# Fitting a minibinder to a mixed surface on spermine/spermidine synthase

This site on a bacterial spermine/spermidine synthase posed a problem of mixed chemistry. Hydrophobic side chains lay among polar helical residues, next to an acidic loop. A binder had to cover the greasy parts without stranding charges or hydrogen-bonding groups away from water.

Target sequence: MQGGVIGPERCAMETHYKRVLHRVTTPQGELQLQQILDRGDSEMPVYEIIYNGVFLMASYNILSEKALARHAIEPLDNGKSSLSILIGGLGIGYALQAALDYKNVAVADVVEINRHVAQWARTYFVQHNGGALFDPRVRLIQSDIKDYVKISEKTYNAIILDVDNGPARLALEGNRELYESPMVRKMRSMLITGGVLTVWSAHRCEKFLKCLEEIFHSTDVLTVEDIDKRGNPTDYFIYRSRR

Starting binder, 67 residues: EKYRAIVNDNPDYDIVEILKKHGLEELKPVKKIINGKPKQVMEVTPEQIVILAKQLAKYKGLKLIIE

Folding the sequences together gives this model.
């Protein structure tokens, strides 16, 4: 509850323990940054990103986003090779932070469509992501990941996607193309031989799994327990494909 | 390049001692009132931001924002 004078501005509903810090109109819709007002916080601030009224990500979704990066990079980390990483979707920055924990990652290209999310990751989320956007290995690219993939001539050791809620229940319908065969084939072509693609998803999607299995040498579906928007443990899924 | 680091003024901590502990003793925090609340403000480089962000995350009740 922001700045009021009255004591009863605290309510039993979300508005009394949430504050909208930013509300922004973008070409893709309305983007909000909200802070959960937990007055007992010797803890870091809790943030939620809401897009077109749909919950998109939060600062408490730590484990699955870090696992997404680790499952992509760990198979490639032999202690010697210089790794080039593409990360689609920045969010809070946990996947980026986890990737940067690997000393042999030399370059991390991060594609984020919303410049405000990138700005918040450099400002509000700086503690959460360990200052990841200030690491000199990071190149921040403002673009729709779909457009970037279509035109990019770069090759990566790993591609890590945390763009949407995943192929089963898209938050943004325009992201469907990202999970379809032509785009998936293009991403395979952007990987070195033996390179790894990981994709975060809130739900399993058999159609997407079959697409990956047809295109890549191998594909795993990994389950990671994390915290949902209500604070309850829940399982999330990581598709991992190897060229 | 320089940025502005803003840390809440938490009486449980001595920000100068914390900075010294983590190799940041050259930073000179200045107490300022921002939105009616006391803050410790300092000019920082990207390298110092990475150290601050990682180290201050370990201190309950210290909140860092970069501008």
């Amino acid at each position: 509850m922001q700045g009021g004078v009255i004591g009863p501005e605290r309510c039993a509903m979300e508005t009394h323990y949430k504050r909208v810090l930013h509300r922004v109109t973008t070409p893709q819709g309305e983007l909000q940054l909200q802070q959960i007002l937990d007055r007992g916080d010797s803890e870091m601030p809790v943030y939620e990103i809401i897009y077109n009224g749909v919950f998109l990500m939060a600062s408490y979704n730590i484990l699955s986003e870090k696992a997404l990066a680790r499952h992509a990079i760990e198979p490639l980390d032999n202690g010697k090779s210089s790794l080039s990483i593409l990360i689609g979707g920045l969010g809070i920055g946990y996947a980026l932070q986890a990737a940067l924990d690997y000393k042999n990652v030399a370059v991390a290209d991060v594609v984020e469509i919303n410049r405000h999310v990138a700005q918040w990751a450099r400002t509000y989320f700086v503690q959460h992501n360990g200052g990841a956007l200030f690491d000199p290995r990071v190149r921040l690219i403002q673009s729709d990941i779909k457009d970037y993939v279509k035109i990019s001539e770069k090759t990566y050791n790993a591609i890590i996607l945390d763009v949407d809620n995943g192929p089963a229940r898209l938050a943004l319908e325009g992201n469907r193309e990202l999970y379809e065969s032509p785009m998936v084939r293009k991403m395979r072509s952007m990987l070195i031989t033996g390179g790894v693609l990981t994709v975060w998803s809130a739900h399993r999607c058999e159609k997407f799994l079959k697409c990956l299995e047809e295109i890549f040498h191998s594909t795993d579906v990994l389950t990671v327990e994390d915290i949902d928007k209500r604070g309850n443990p829940t399982d999330y899924f990581i598709y991992r494909s190897r060229r | 390049e320089k940025y502005r680091a803003i840390v809440n003024d938490n009486p449980d901590y001595d920000i100068v001692e914390i900075l010294k502990k983590h190799g940041l003793e050259e930073l000179k925090p200045v107490k300022k009132i921002i939105n009616g609340k006391p803050k410790q403000v300092m000019e920082v480089t990207p390298e110092q931001i990475v150290i601050l962000a990682k180290q201050l995350a370990k201190y309950k009740g210290l909140k860092l924002i970069i501008e």

All structures here were modeled, and every statement about binding is a prediction drawn from those models, not a measurement. Each variant carried one substitution in the binder and was compared with the reference, the best design up to that point.

## The hydrophobic contacts and their surroundings

I66->Y, in the binder's strand 4, was predicted to bind far more weakly. I66 had rested against the target's V126, whereas the tyrosine variant could not be placed reliably. The larger, flat ring may have fitted poorly where a compact branched chain had sat.

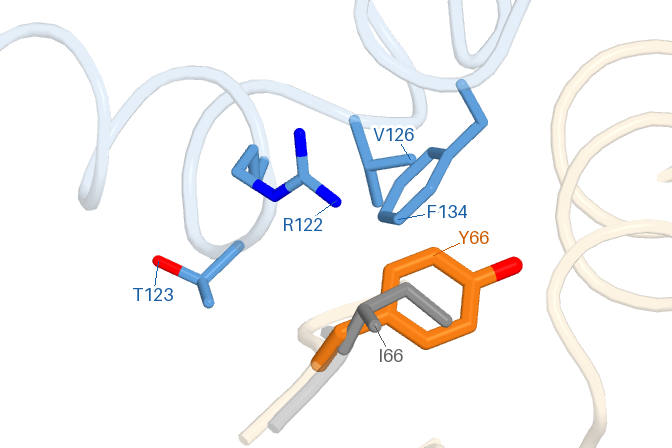
I66->Y near target R122, T123, V126 and F134, with the old side chain in gray, the new one in orange and target residues in blue. These views use one predicted model apiece and draw its polar contacts as dashes; some don't hold up in repeat predictions, and the text doesn't count them.

With I66->D, predicted affinity also fell sharply, and the binding arrangement was again uncertain. A carboxylate is costly to strip of water and gains little from facing the target's V126. Together, these variants suggested that both shape and hydrophobicity mattered here.

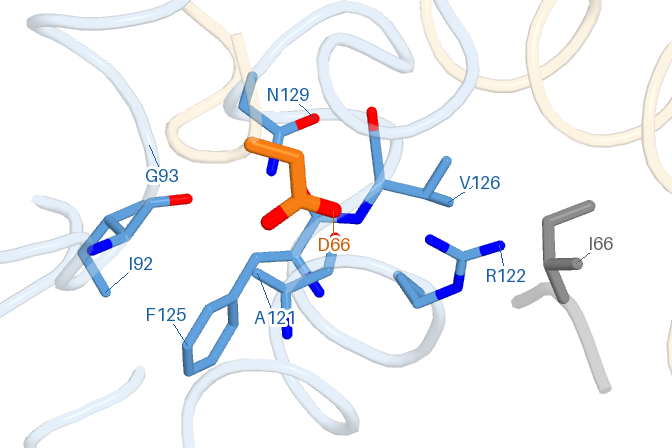
I66->D, overlaid on the reference pose, near target R122, F125 and V126.

I49->R, in helix 2, was predicted to be strongly deleterious. I49 had joined the binder's Y3, P46 and V50 in contacting the target's F134. No dependable complex emerged with arginine, plausibly because a long, charged side chain disrupted this hydrophobic cluster.

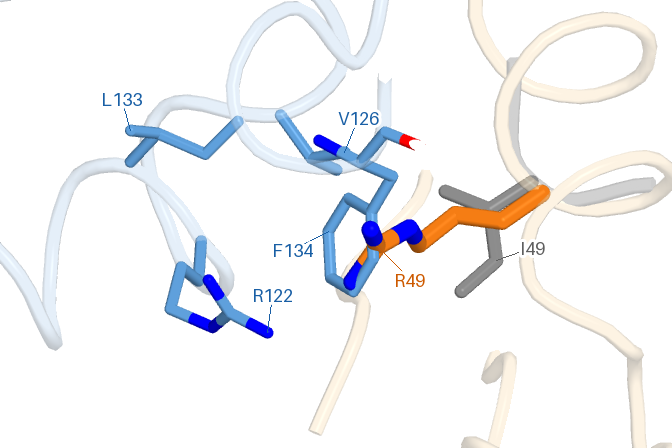
I49->R, overlaid on the reference pose, near target R122, V126, L133 and F134.

K60->A, in the binder loop before strand 4, lowered predicted affinity greatly and left the docking uncertain. K60 had only grazed the target's S42 and E43, so direct contacts did not explain the size of the loss. Its positive charge may have complemented the acidic loop from a distance.

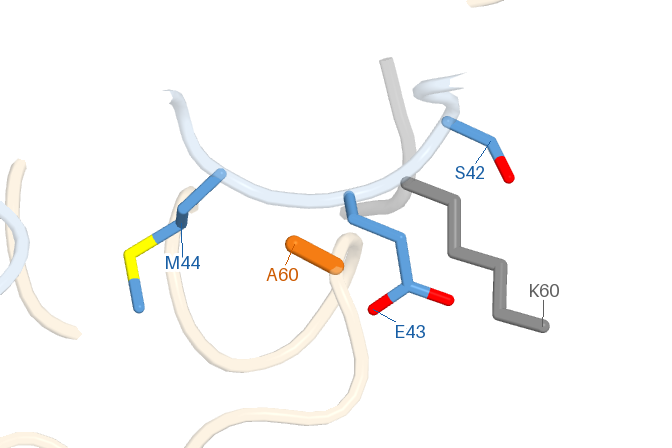
K60->A, overlaid on the reference pose, near target S42, E43 and M44.

The strand 4 variant L64->E was predicted to bind more weakly. L64 had lain against the target's V126 while its backbone hydrogen-bonded to Q127. Glutamate could in principle keep that backbone bond, but no reliable placement was found, suggesting that the nonpolar side chain mattered. The starting design remained the reference.

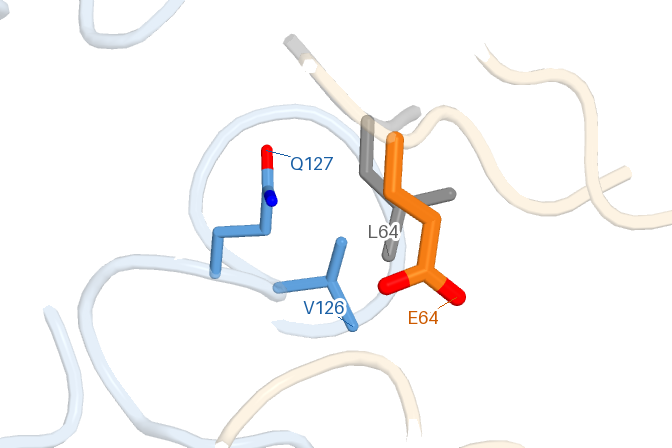
L64->E beside target V126 and Q127.

## Along strand 4 and helix 2

Predicted affinity rose with K63->N in strand 4. Lysine had formed a salt bridge with the target's D41 and touched P45. Asparagine kept the P45 contact and hydrogen-bonded to the backbone of D41 and E43. An exposed salt bridge can be worth little, and a neutral side chain may have settled against this loop more easily. This variant became the reference.

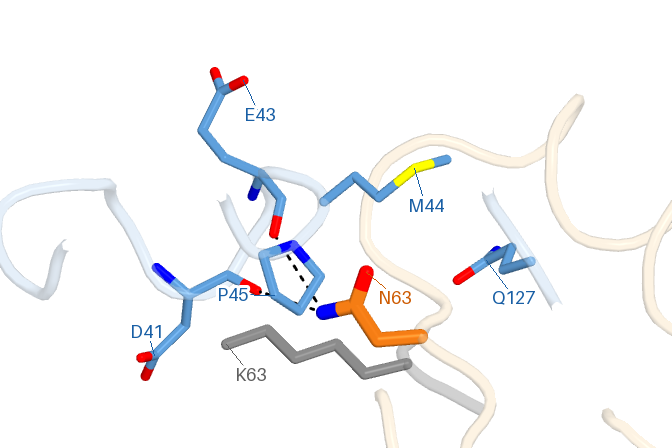
K63->N beside target D41, E43, M44 and P45.

I65->F, farther along the strand, was predicted to bind more tightly. In the current reference, isoleucine only brushed the target's T123 and V126, whereas phenylalanine lay against T123 and Y124. The broad ring probably covered surface that the smaller side chain left open. F65 was carried forward alongside N63.

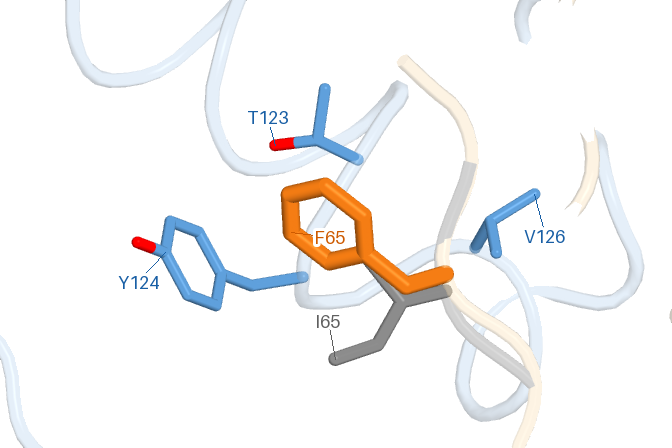
I65->F beside target T123, Y124 and V126.

A53->Y, in helix 2, caused a large drop in predicted affinity. Alanine had nestled against the target's V126 and G130, and the tyrosine variant had no trustworthy bound arrangement. Since glycine lets a partner approach the backbone closely, there was probably no room for a ring.

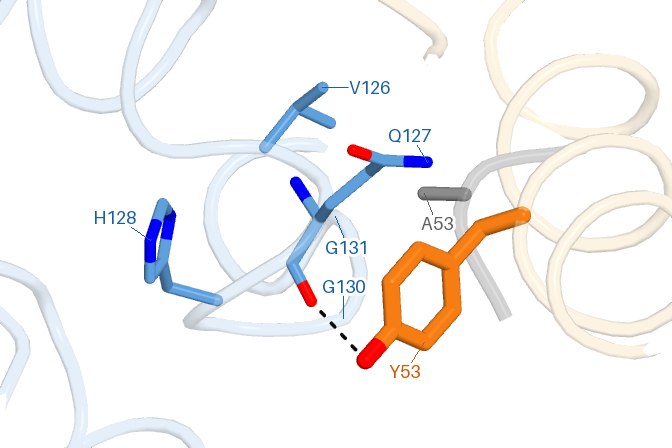
A53->Y near target V126, Q127, G130 and G131.

F65->L was predicted to be deleterious. Leucine still met the target's Y124 but lost phenylalanine's close contact with T123. With both isoleucine and leucine falling short in the predictions, hydrophobicity alone seemed insufficient, and the ring's breadth was the likely advantage. F65 stayed.

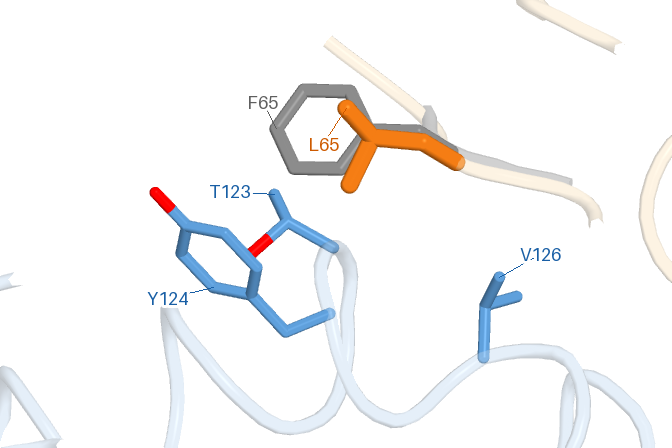
F65->L beside target T123, Y124 and V126.

## Helix 2 opposite Q127 and H128

A57->Q was predicted to be beneficial. Alanine had made only glancing contact with the target's M44 and Q127. Glutamine lay along Q127 and hydrogen-bonded to the backbone of Q127 and H128, apparently combining enough reach with a suitable polar tip. Q57 joined N63 and F65 in the new reference.

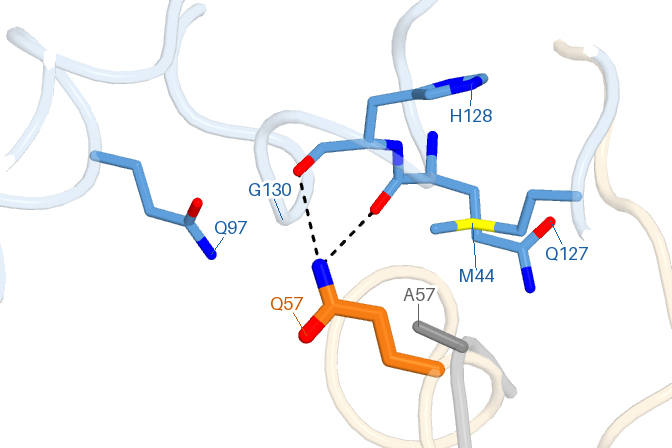
A57->Q among target M44, Q97, Q127 and H128.

Predicted affinity fell with Q57->L. Leucine made contact with the target's M44 and Q127 but could not form glutamine's side-chain hydrogen bonds. Filling the space with a nonpolar group evidently did not compensate for their loss.

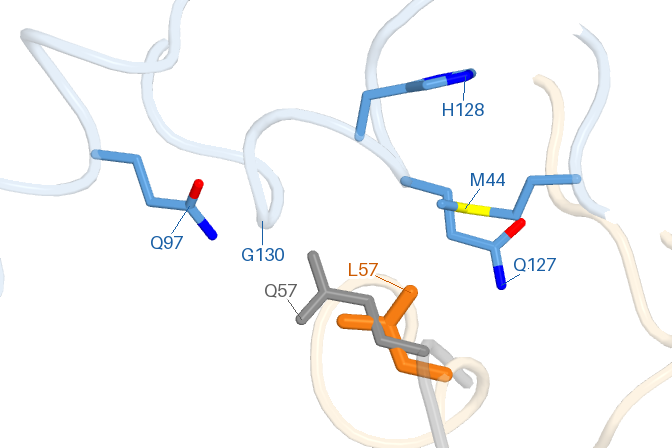
Q57->L among target M44, Q97, Q127 and H128.

Q57->S was likewise predicted to bind more weakly. Serine hardly reached the target's Q127 and lost the hydrogen bonds to the backbone of Q127 and H128. Taken with alanine and leucine, this suggested that the position needed length and polarity together. Q57 was retained.

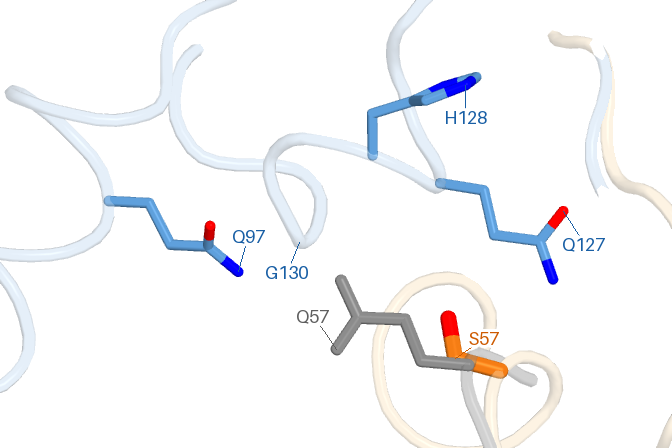
Q57->S near target Q97, Q127 and H128.

## The binder loop and the start of strand 4

The loop substitution G61->F reduced predicted affinity. Glycine had only skimmed the target's S42 in the reference, while phenylalanine pressed against S42 and E43. The added contact may have been outweighed by strain, since glycine permits backbone angles that other residues resist, or by covering polar groups with a nonpolar ring.

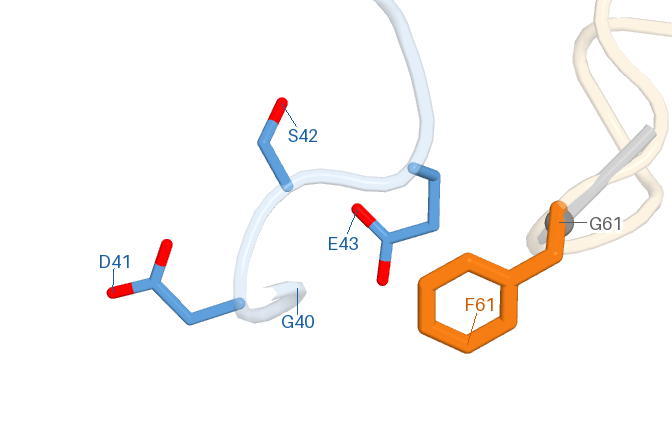
G61->F beside target D41, S42 and E43.

L62->F, next in the loop, was predicted to be neutral. Both residues hydrogen-bonded to the target's Q127 through their backbone, which may explain the tolerance. Elsewhere, binder K54 gained a salt bridge with target D101, binder L56 settled against Q127, and binder Q57 hydrogen-bonded to target Q97. These additions brought no clear predicted benefit, so L62 stayed.

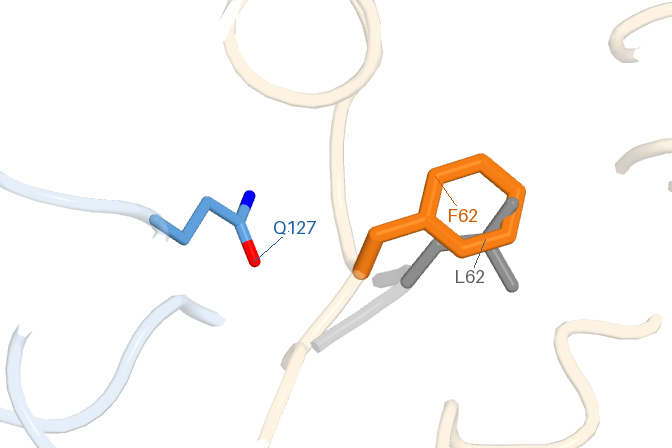
L62->F near target Q127.

N63->F left predicted affinity essentially unchanged. In the current reference, asparagine touched the target's P45 but no longer showed its earlier hydrogen bonds. Phenylalanine spread along the target loop from D41 to P45. Both neutral residues seemed acceptable, so those hydrogen bonds were probably not the whole reason for asparagine's advantage over lysine. The reference kept N63.

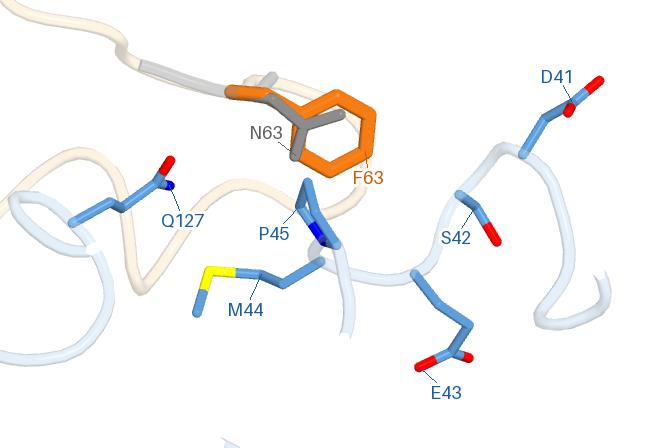
N63->F along target D41, S42, E43, M44 and P45.

G61->L was predicted to bind more weakly. Leucine replaced glycine's faint contact with the target's S42 with closer contacts to D41 and S42. Binder K60 now met target M44, and the backbone hydrogen bond to Q127 was lost at binder L62 and gained at N63. This shift was consistent with the loop accommodating bulk at position 61 poorly, as inferred for phenylalanine.

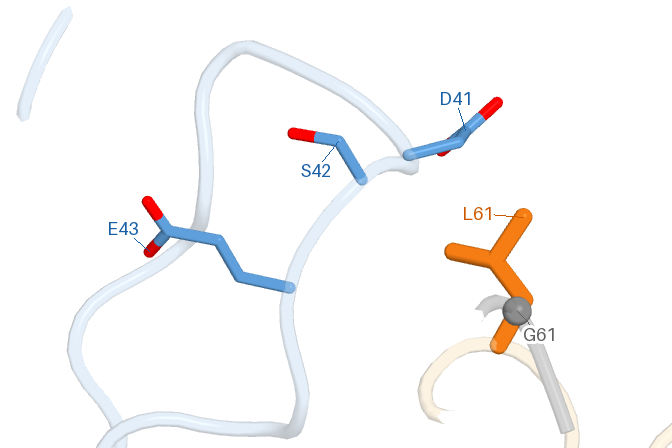
G61->L beside target D41, S42 and E43.

## The whole interface

The best design combined K63->N, I65->F and A57->Q. It was predicted to bind far more tightly than the starting design, and its interface was modeled with confidence.

Final binder: EKYRAIVNDNPDYDIVEILKKHGLEELKPVKKIINGKPKQVMEVTPEQIVILAKQLQKYKGLNLFIE

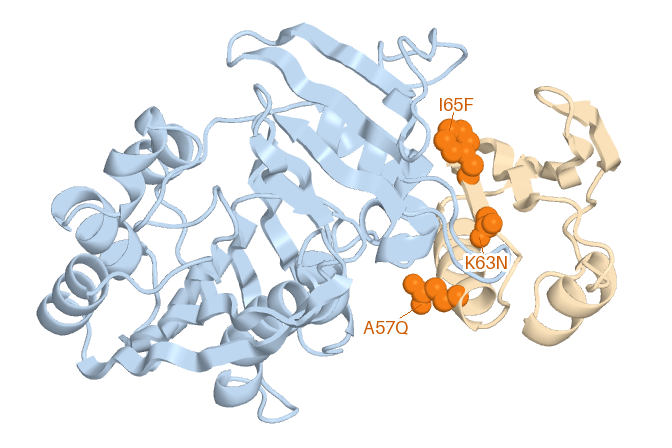
The final complex, with the target in pale blue, the binder in pale orange and the side chains changed from the start as orange spheres.

The predictions favored a closely fitted nonpolar core. Binder Y3, P46, I49 and V50 covered the target's F134, with Y3 also hydrogen-bonding to R122, while binder A53, L64 and I66 surrounded the target's V126. Positions 49, 64 and 66 suited aliphatic side chains, and position 53 a small one. Of these, only A53 and I66 were tested against tyrosine, and neither accepted it.

Around that core, the models preferred an aromatic ring at position 65 against the target's T123 and Y124, and a long, neutral hydrogen-bonding side chain at 57 to reach the backbone of Q127 and H128. The target's Q127 also anchored the binder backbone at 56, 62 and 64. Near the acidic loop, lysine was favored at 60, glycine at 61 and an uncharged residue at 63, while 62 accepted leucine or phenylalanine. The predictions argued against putting charge into the hydrophobic core, trimming K60 to alanine, or adding bulk at 53 or 61, and they did not reward extra contact for its own sake.